# Designing a minibinder for an Ogr/Delta-type zinc finger protein

The target is a zinc finger Ogr/Delta-type domain-containing protein from Moraxellaceae, possibly a single domain of it.

Target sequence: MASSASAYIRCPHCNERMRTHGHVVFSPLTKQLTAACHNPDCLFSAKVSIEISQQIQPSLQPKPEITAALTR

Starting minibinder, 93 residues: MSVEEAIRRLQEEVGDDYEVEVKELRGDRGIITVRPKSGSRPFNAEAEKISDDEVEFYFEADNGIEVFLNIPADDPRSYALRHLLIIEELNNQ

The two are predicted to dock like this:
Amino acid sequence: MASSASAYIRCPHCNERMRTHGHVVFSPLTKQLTAACHNPDCLFSAKVSIEISQQIQPSLQPKPEITAALTR
Amino acid sequence: MSVEEAIRRLQEEVGDDYEVEVKELRGDRGIITVRPKSGSRPFNAEAEKISDDEVEFYFEADNGIEVFLNIPADDPRSYALRHLLIIEELNNQ
Repeated sequence: MASSASAYIRCPHCNERMRTHGHVVFSPLTKQLTAACHNPDCLFSAKVSIEISQQIQPSLQPKPEITAALTR
Repeated sequence: MSVEEAIRRLQEEVGDDYEVEVKELRGDRGIITVRPKSGSRPFNAEAEKISDDEVEFYFEADNGIEVFLNIPADDPRSYALRHLLIIEELNNQ
């Protein structure tokens, strides 16, 4: 369930795949990953922010606080 | 990687700054207490084996922010200290 939340990310230096080593859930709409490049000749690591930023299709079971945050 | 092995690795990675105590260890799950040497309040974590090669530690800060740390068997890089510092900082707000 939660383990499937990490995004597919390519390293900006070497374009190899990055791996998630942890994350912090700040709210239902935002989290931050700790990601590290898989390439042993690069080893870049970084924080990656993920945000649910815009509603496209409203939920059939809306939570008012989520709707308000996404519609301003 | 077993939960016990992941806990030992966690202790090796953070032992200069934190004391890690096993509270419960059963199959693919465990519970630990992390005690900051700074004197900050201890906090618990739940460990779970999520695959043959990876164990996940779950922390919940006093304010409800959730922190997940993944320890993979096949990557020796250490991010545990960074995650424990986040929990400690959140609890000291």

The site is a mostly β-stranded surface of the target. Strand 5 of the binder pairs with it, as binder Glu66, Phe68 and Asn70 make backbone hydrogen bonds to target Val25, His23 and His21, respectively. The loop after that strand reaches target Arg19, His21 and Cys37, while binder helix 2 lies over target Gly22, Val24 and Thr34.

Nothing here is measured in a lab: the structures are predicted, and each effect is judged by computation. A script picks the changes, and each design is built from and compared with the best one so far, called the reference.

## 1. Asp74Tyr

Changing binder Asp74 to tyrosine is predicted to be harmful. In the starting design, this loop aspartate forms a salt bridge with target Arg19. A neutral tyrosine cannot replace that charge pairing, which may account for the loss, but the new model is too uncertain to show what it touches. The starting design remains the reference.

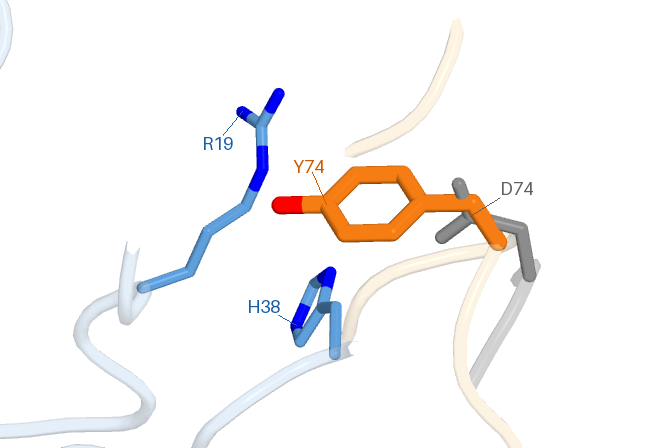
Binder Asp74Tyr with target Arg19 and His38, showing the old side chain in gray, the new one in orange and target residues in blue. Here and below, any dashes link polar atoms that lie close in one sampled model; the text counts only contacts that most of the models share.

## 2. Phe68Tyr

Phe68Tyr, in binder strand 5, is predicted to be harmless but brings no gain. Either ring rests against target His23 and Val25, and the backbone hydrogen bond to His23 persists. Binder Glu66 also gains a contact with target Val25, without evident benefit. The change is not kept.

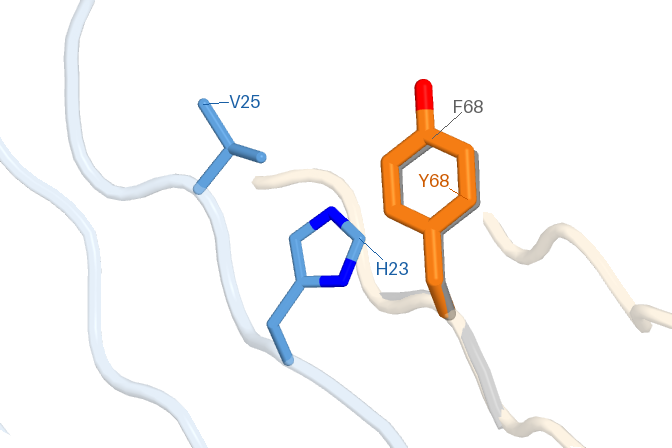
Binder Phe68Tyr beside target His23 and Val25.

## 3. Pro72Tyr

Further along binder strand 5, Pro72Tyr is predicted to be helpful. Proline touches only target Arg19, whereas tyrosine lies against both Arg19 and His21 and hydrogen-bonds to the backbone of target Thr20. The longer side chain probably covers surface that proline cannot reach.

Target Arg19 also trades its salt bridge with binder Glu54 for one with binder Asp75, and binder Glu66 settles against target Val25. This design becomes the reference.

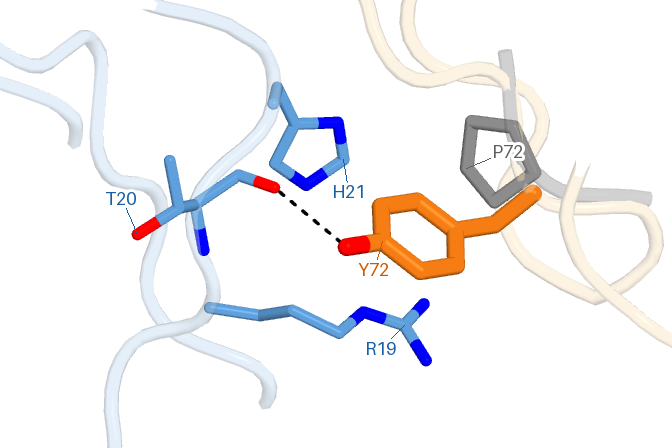
Binder Pro72Tyr with target Arg19, Thr20 and His21.

## 4. Phe68Tyr

With Tyr72 in the binder, Phe68Tyr is predicted to be harmless, leaving the design level with the reference. The backbone pairing with target His23 and the ring contacts with target His23 and Val25 are unchanged. The added hydroxyl finds no partner on the target, and Phe68 stays.

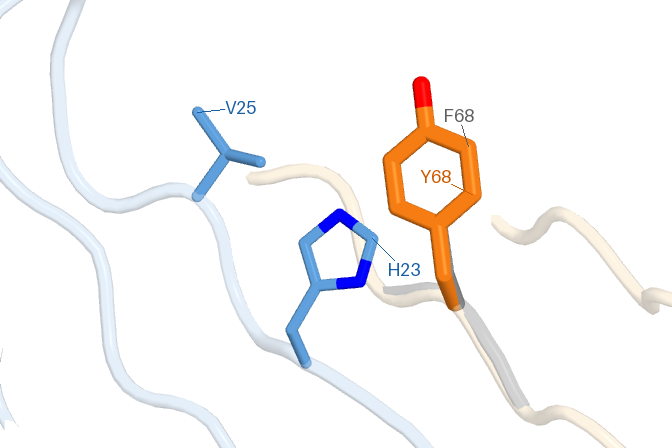
Target His23 and Val25 next to the binder change Phe68Tyr.

## 5. Tyr72Phe

Removing a hydroxyl from the binder with Tyr72Phe is predicted to be harmless. The hydrogen bond to the backbone of target Thr20 disappears, but the ring still covers target Arg19 and His21. That suggests packing matters more here than the hydrogen bond, although a new bond from binder Arg77 to the backbone of target Leu43 could be compensating. The reference keeps Tyr72.

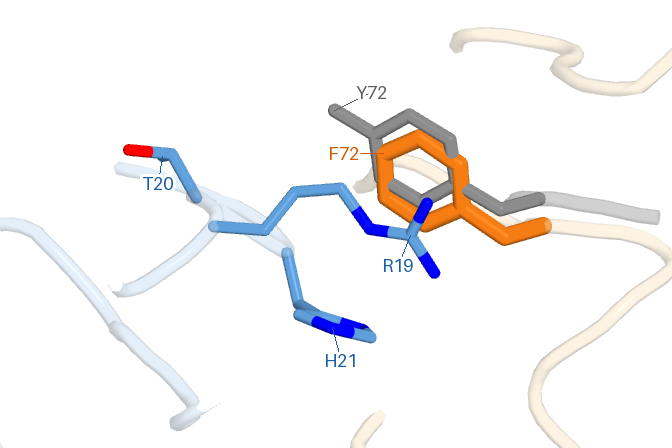
Binder Tyr72Phe alongside target Arg19, Thr20 and His21.

## 6. Tyr79Arg

The binder loop change Tyr79Arg is predicted to be very harmful. Tyrosine spreads across target His21, Thr34, Ala36 and Ser45. Arginine still touches His21 and Thr34 and hydrogen-bonds to Ser45, but no longer packs against Ala36 or Ser45.

A flexible, charged chain seems a poor substitute for a broad ring over these mostly small residues. A new hydrogen bond between binder Arg77 and target His21 does not rescue the design, and Tyr79 stays.

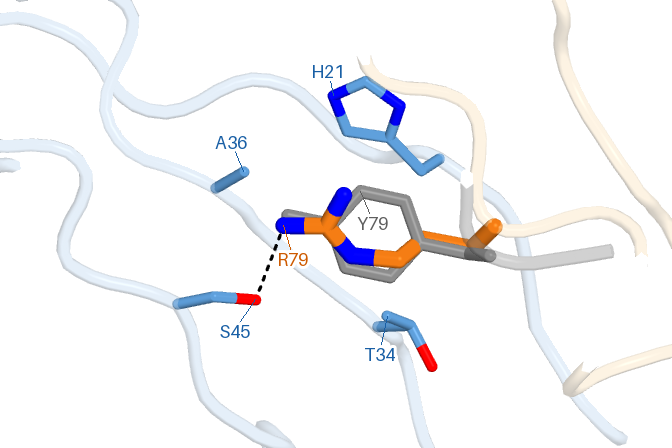
Binder Tyr79Arg with target His21, Thr34, Ala36 and Ser45.

## 7. Arg82Glu

Arg82Glu reverses a charge on binder helix 2 and is predicted to be helpful. The arginine puts a positive charge near target Lys47, which is also positive. Glutamate instead forms a salt bridge with that lysine and a hydrogen bond to target Thr34. Turning repulsion into attraction is the likely source of the gain. The new reference carries Tyr72 and Glu82.

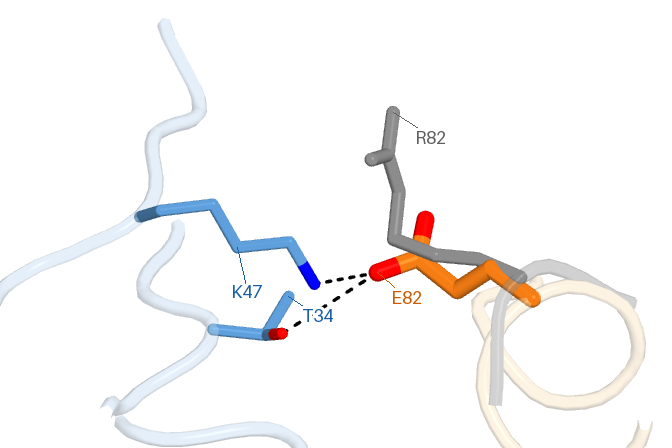
Binder Arg82Glu beside target Thr34 and Lys47.

## 8. Phe68Tyr

On the binder carrying Tyr72 and Glu82, the prediction for Phe68Tyr is that it is harmless. Tyrosine reproduces the backbone bond to target His23 and the packing against target His23 and Val25. The two rings appear interchangeable here, and the reference is unchanged.

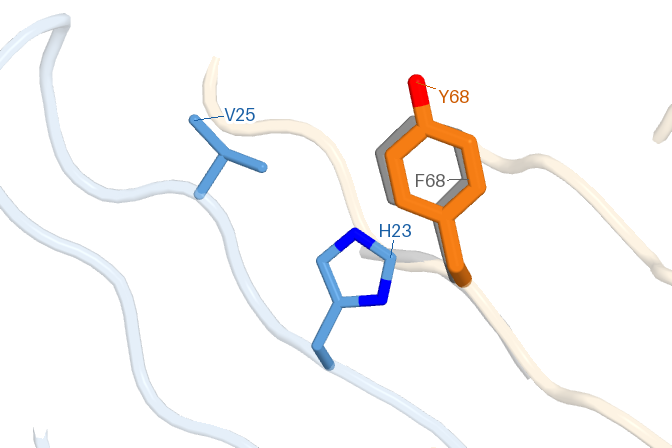
The binder change Phe68Tyr, drawn with target His23 and Val25.

## 9. Asp16Gly, Leu69Tyr and His83Tyr

Together, the binder changes Asp16Gly, Leu69Tyr and His83Tyr are predicted to be helpful. Position 16 is in a loop and has no lasting contact with the target in either form. Position 69, in strand 5, only grazes target His21 and Gly22 before and after.

On helix 2, binder His83 rests on target Gly22 and Thr34. Tyrosine keeps those contacts, extends to target His23, and hydrogen-bonds to Thr34 and the Gly22 backbone. Meanwhile, binder Tyr79 loses touch with target Ala36, and binder Glu82 gives up its bond to target Thr34. The clearest new contacts are at position 83, but no design isolates any of these changes, so the credit belongs to the set. All three enter the reference.

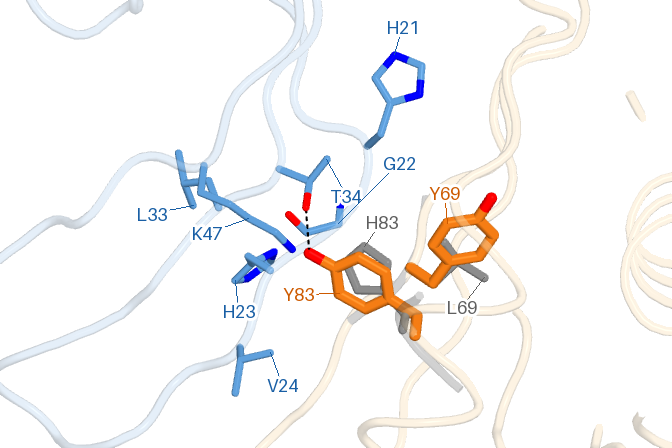
Binder His83Tyr and Leu69Tyr among target residues including His21, Gly22, His23 and Thr34.

## 10. Phe68Leu, Glu82Val and Ile86Lys

Combining Phe68Leu, Glu82Val and Ile86Lys in the binder is predicted to be strongly harmful. Leu68 keeps the backbone bond and packing with target His23 but misses target Val25. Val82 cannot form the salt bridge to target Lys47, and Lys86, on helix 2, brings a charged side chain against the nonpolar target Val24. Any of these could contribute.

Binder Asp75 also loses its salt bridge with target Arg19. Added target contacts from binder Tyr79 and Tyr83 do not make up the difference, and the set is dropped.

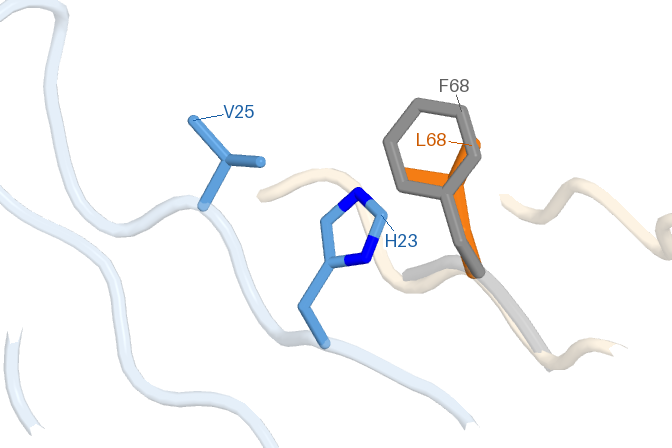
Binder Phe68Leu with target His23 and Val25.

## 11. Tyr72Leu

Tyr72Leu is predicted to be a harmless change to the binder. Leucine gives up the packing and hydrogen bond at target Thr20 but still lies against target Arg19 and His21. Binder Tyr83 gains a bond to the backbone of target His23. An aromatic ring seems unnecessary at position 72, but with no gain from leucine, Tyr72 stays.

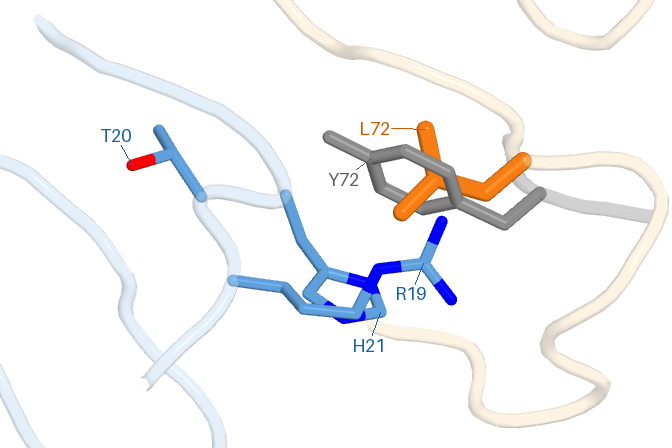
Binder Tyr72Leu next to target Arg19, Thr20 and His21.

## 12. Phe68Ser, Asn70His and Ile86Glu

As a group, binder Phe68Ser, Asn70His and Ile86Glu are predicted to be very harmful. The strand pairing survives, and His70 contacts target His21 much as asparagine does. Ser68 exchanges the ring's packing against target His23 and Val25 for a hydrogen bond to His23, while Glu86 places a charge by target Val24. Binder Tyr79 regains contact with target Ala36.

Poorer nonpolar cover of the target's valines is a plausible cause, though the effects cannot be separated. None of the changes is kept.

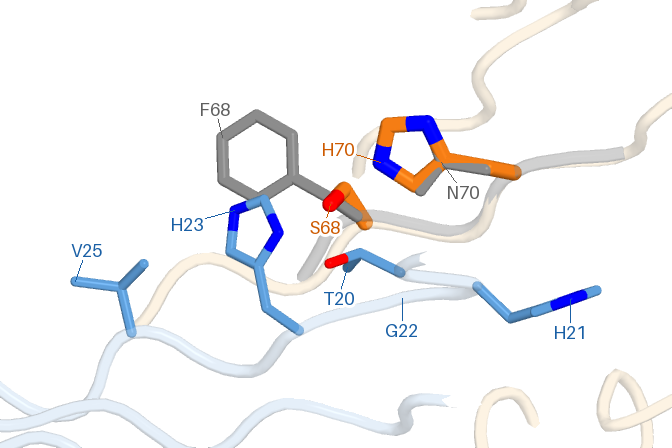
Binder Asn70His and Phe68Ser along target Thr20, His21, Gly22, His23 and Val25.

## 13. Glu66Leu

In binder strand 5, Glu66Leu is predicted to be harmful. Both residues make the backbone bond to target Val25 and rest against it, so the local contacts do not explain the result. Further away, the salt bridge between binder Asp75 and target Arg19 is lost, which may play a part. The reference keeps Glu66.

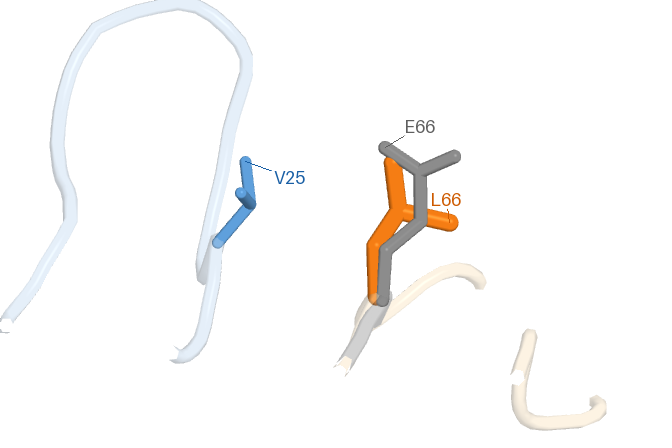
Binder Glu66Leu beside target Val25.

## 14. Tyr72Lys

Introducing a positive charge into the binder with Tyr72Lys is predicted to be harmless. Despite sitting near the like charge of target Arg19, lysine lies against Arg19 and His21 and hydrogen-bonds to the backbone of target Thr20. Binder Tyr83 adds a bond to the backbone of target His23.

Tyrosine, phenylalanine, leucine and lysine all reach target His21 while proline does not, so that reach may be what counts. The reference is unchanged.

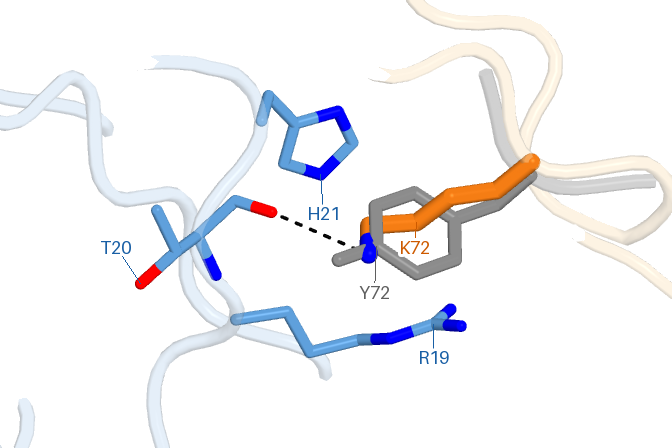
Target Arg19, Thr20 and His21 with the binder change Tyr72Lys.

## 15. Glu66Ala

Shortening a binder side chain with Glu66Ala is predicted to be strongly harmful. Alanine retains the backbone bond and contact with target Val25. However, binder Ile65 no longer rests on target Phe26, and binder Asp75 loses its salt bridge with target Arg19.

Alanine fares worse than leucine, perhaps because so small a residue supports this end of the strand less well. The contacts do not show why glutamate itself is preferred. Glu66 stays.

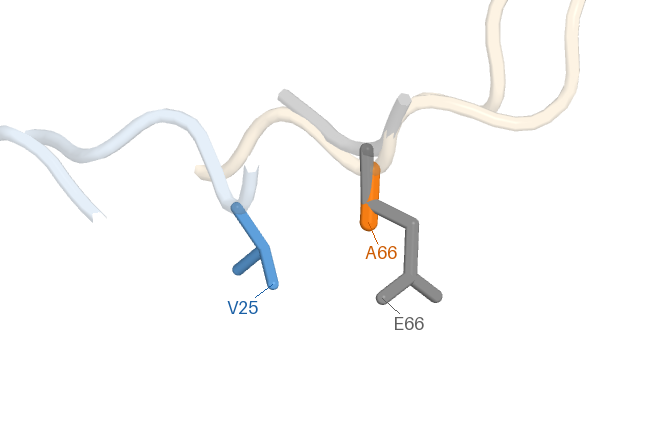
Binder Glu66Ala with target Val25.

## 16. Val67Ser

Val67Ser, in binder strand 5, is predicted to be very harmful. Valine sits against target Val24, whereas serine only brushes target His23 and Val24. The small polar residue probably costs both hydrophobic packing and some of valine's preference for β-strands. The change is discarded.

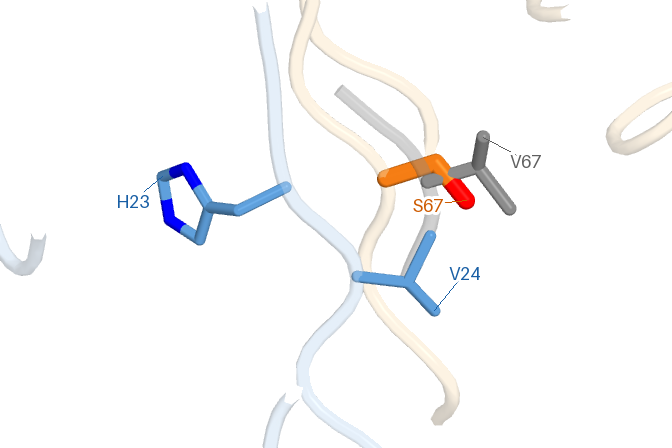
Binder Val67Ser near target His23 and Val24.

## 17. Glu82Tyr

On binder helix 2, Glu82Tyr is predicted to be harmful. Tyrosine leans on target Lys47 and hydrogen-bonds to target Gln32, but the salt bridge is gone. Binder Tyr83 gains contacts with target Val24 and the Thr34 backbone, while binder Ile65 loses target Phe26. Touching the lysine appears to be worth less than pairing with its charge, and Glu82 is retained.

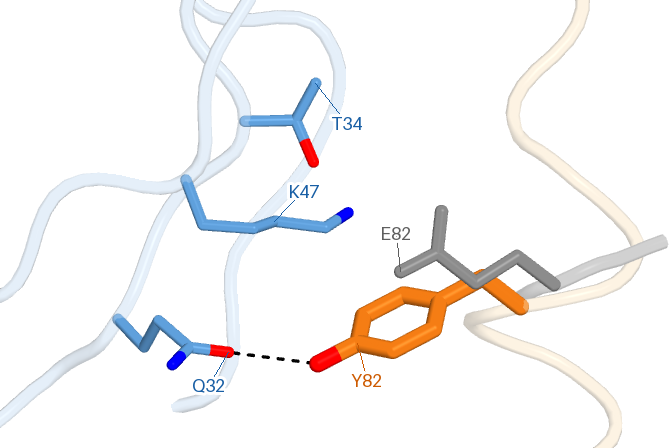
Binder Glu82Tyr with target Gln32, Thr34 and Lys47.

## 18. Gly16Asp, Glu60Arg and Glu82Arg

Made together, binder Gly16Asp, Glu60Arg and Glu82Arg are predicted to be strongly harmful. Neither loop position 16 nor position 60 in strand 4 contacts the target consistently, before or after. Arg82 loses the salt bridge and makes only slight contact with target Lys47, while binder Tyr79 regains target Ala36.

The result agrees with design 7, where glutamate alone outperforms arginine at position 82, although the other changes may add to the loss. The reference stands.

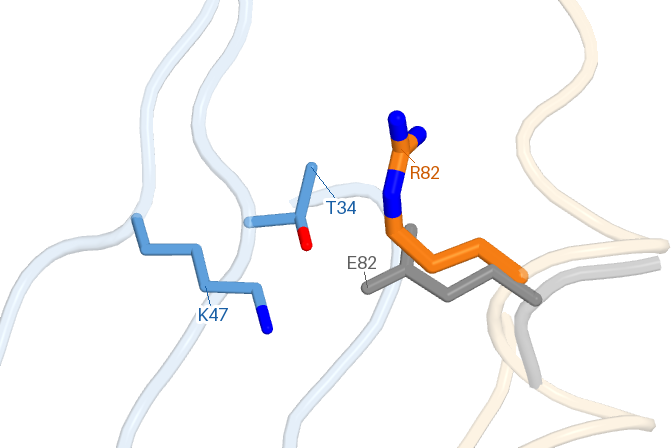
Binder Glu82Arg alongside target Thr34 and Lys47.

## The final design

The best design overall is design 9, which carries Asp16Gly, Leu69Tyr, Pro72Tyr, Arg82Glu and His83Tyr. It is predicted to be far better than the start, and its interface is modelled with confidence.

Final sequence: MSVEEAIRRLQEEVGGDYEVEVKELRGDRGIITVRPKSGSRPFNAEAEKISDDEVEFYFEADNGIEVFYNIYADDPRSYALEYLLIIEELNNQ

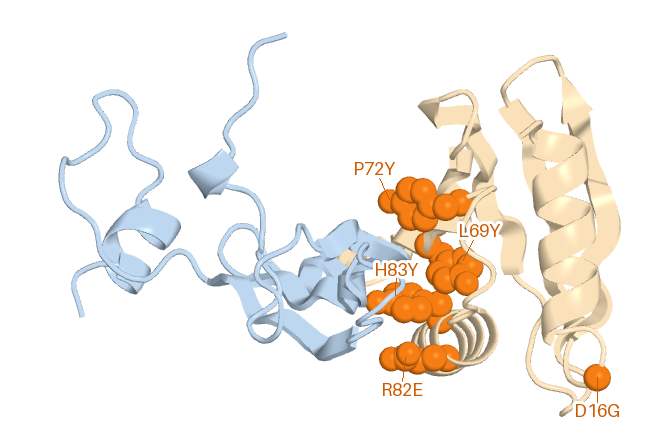
The whole final complex, with the target in pale blue, the binder in pale orange and side chains that differ from the start as orange spheres.

## What this target wants from a binder

The predictions favor a binder strand that pairs with the target backbone from His21 to Val25, with nonpolar side chains around it. Binder Val67 against target Val24 has the most direct support. An aromatic ring at binder position 68 and a nonpolar residue at 86 also appear useful, though the evidence against alternatives comes from combined changes. At binder position 66, glutamate is favored over leucine and especially alanine.

Around target His21, the predictions favor a broad ring at binder position 79 and a side chain at 72 long enough to reach the histidine, with considerable freedom in its chemistry. Binder Tyr83 fits over target Gly22, His23 and Thr34, but its benefit is untested alone. The target's positive charges are best met by acids: binder Asp74 and Asp75 at target Arg19, and binder Glu82 at target Lys47.

The predictions argue against removing the acid at binder position 74 or 82, facing target Lys47 with a positive charge, replacing binder Tyr79 with arginine, or putting small polar or charged residues against target Val24.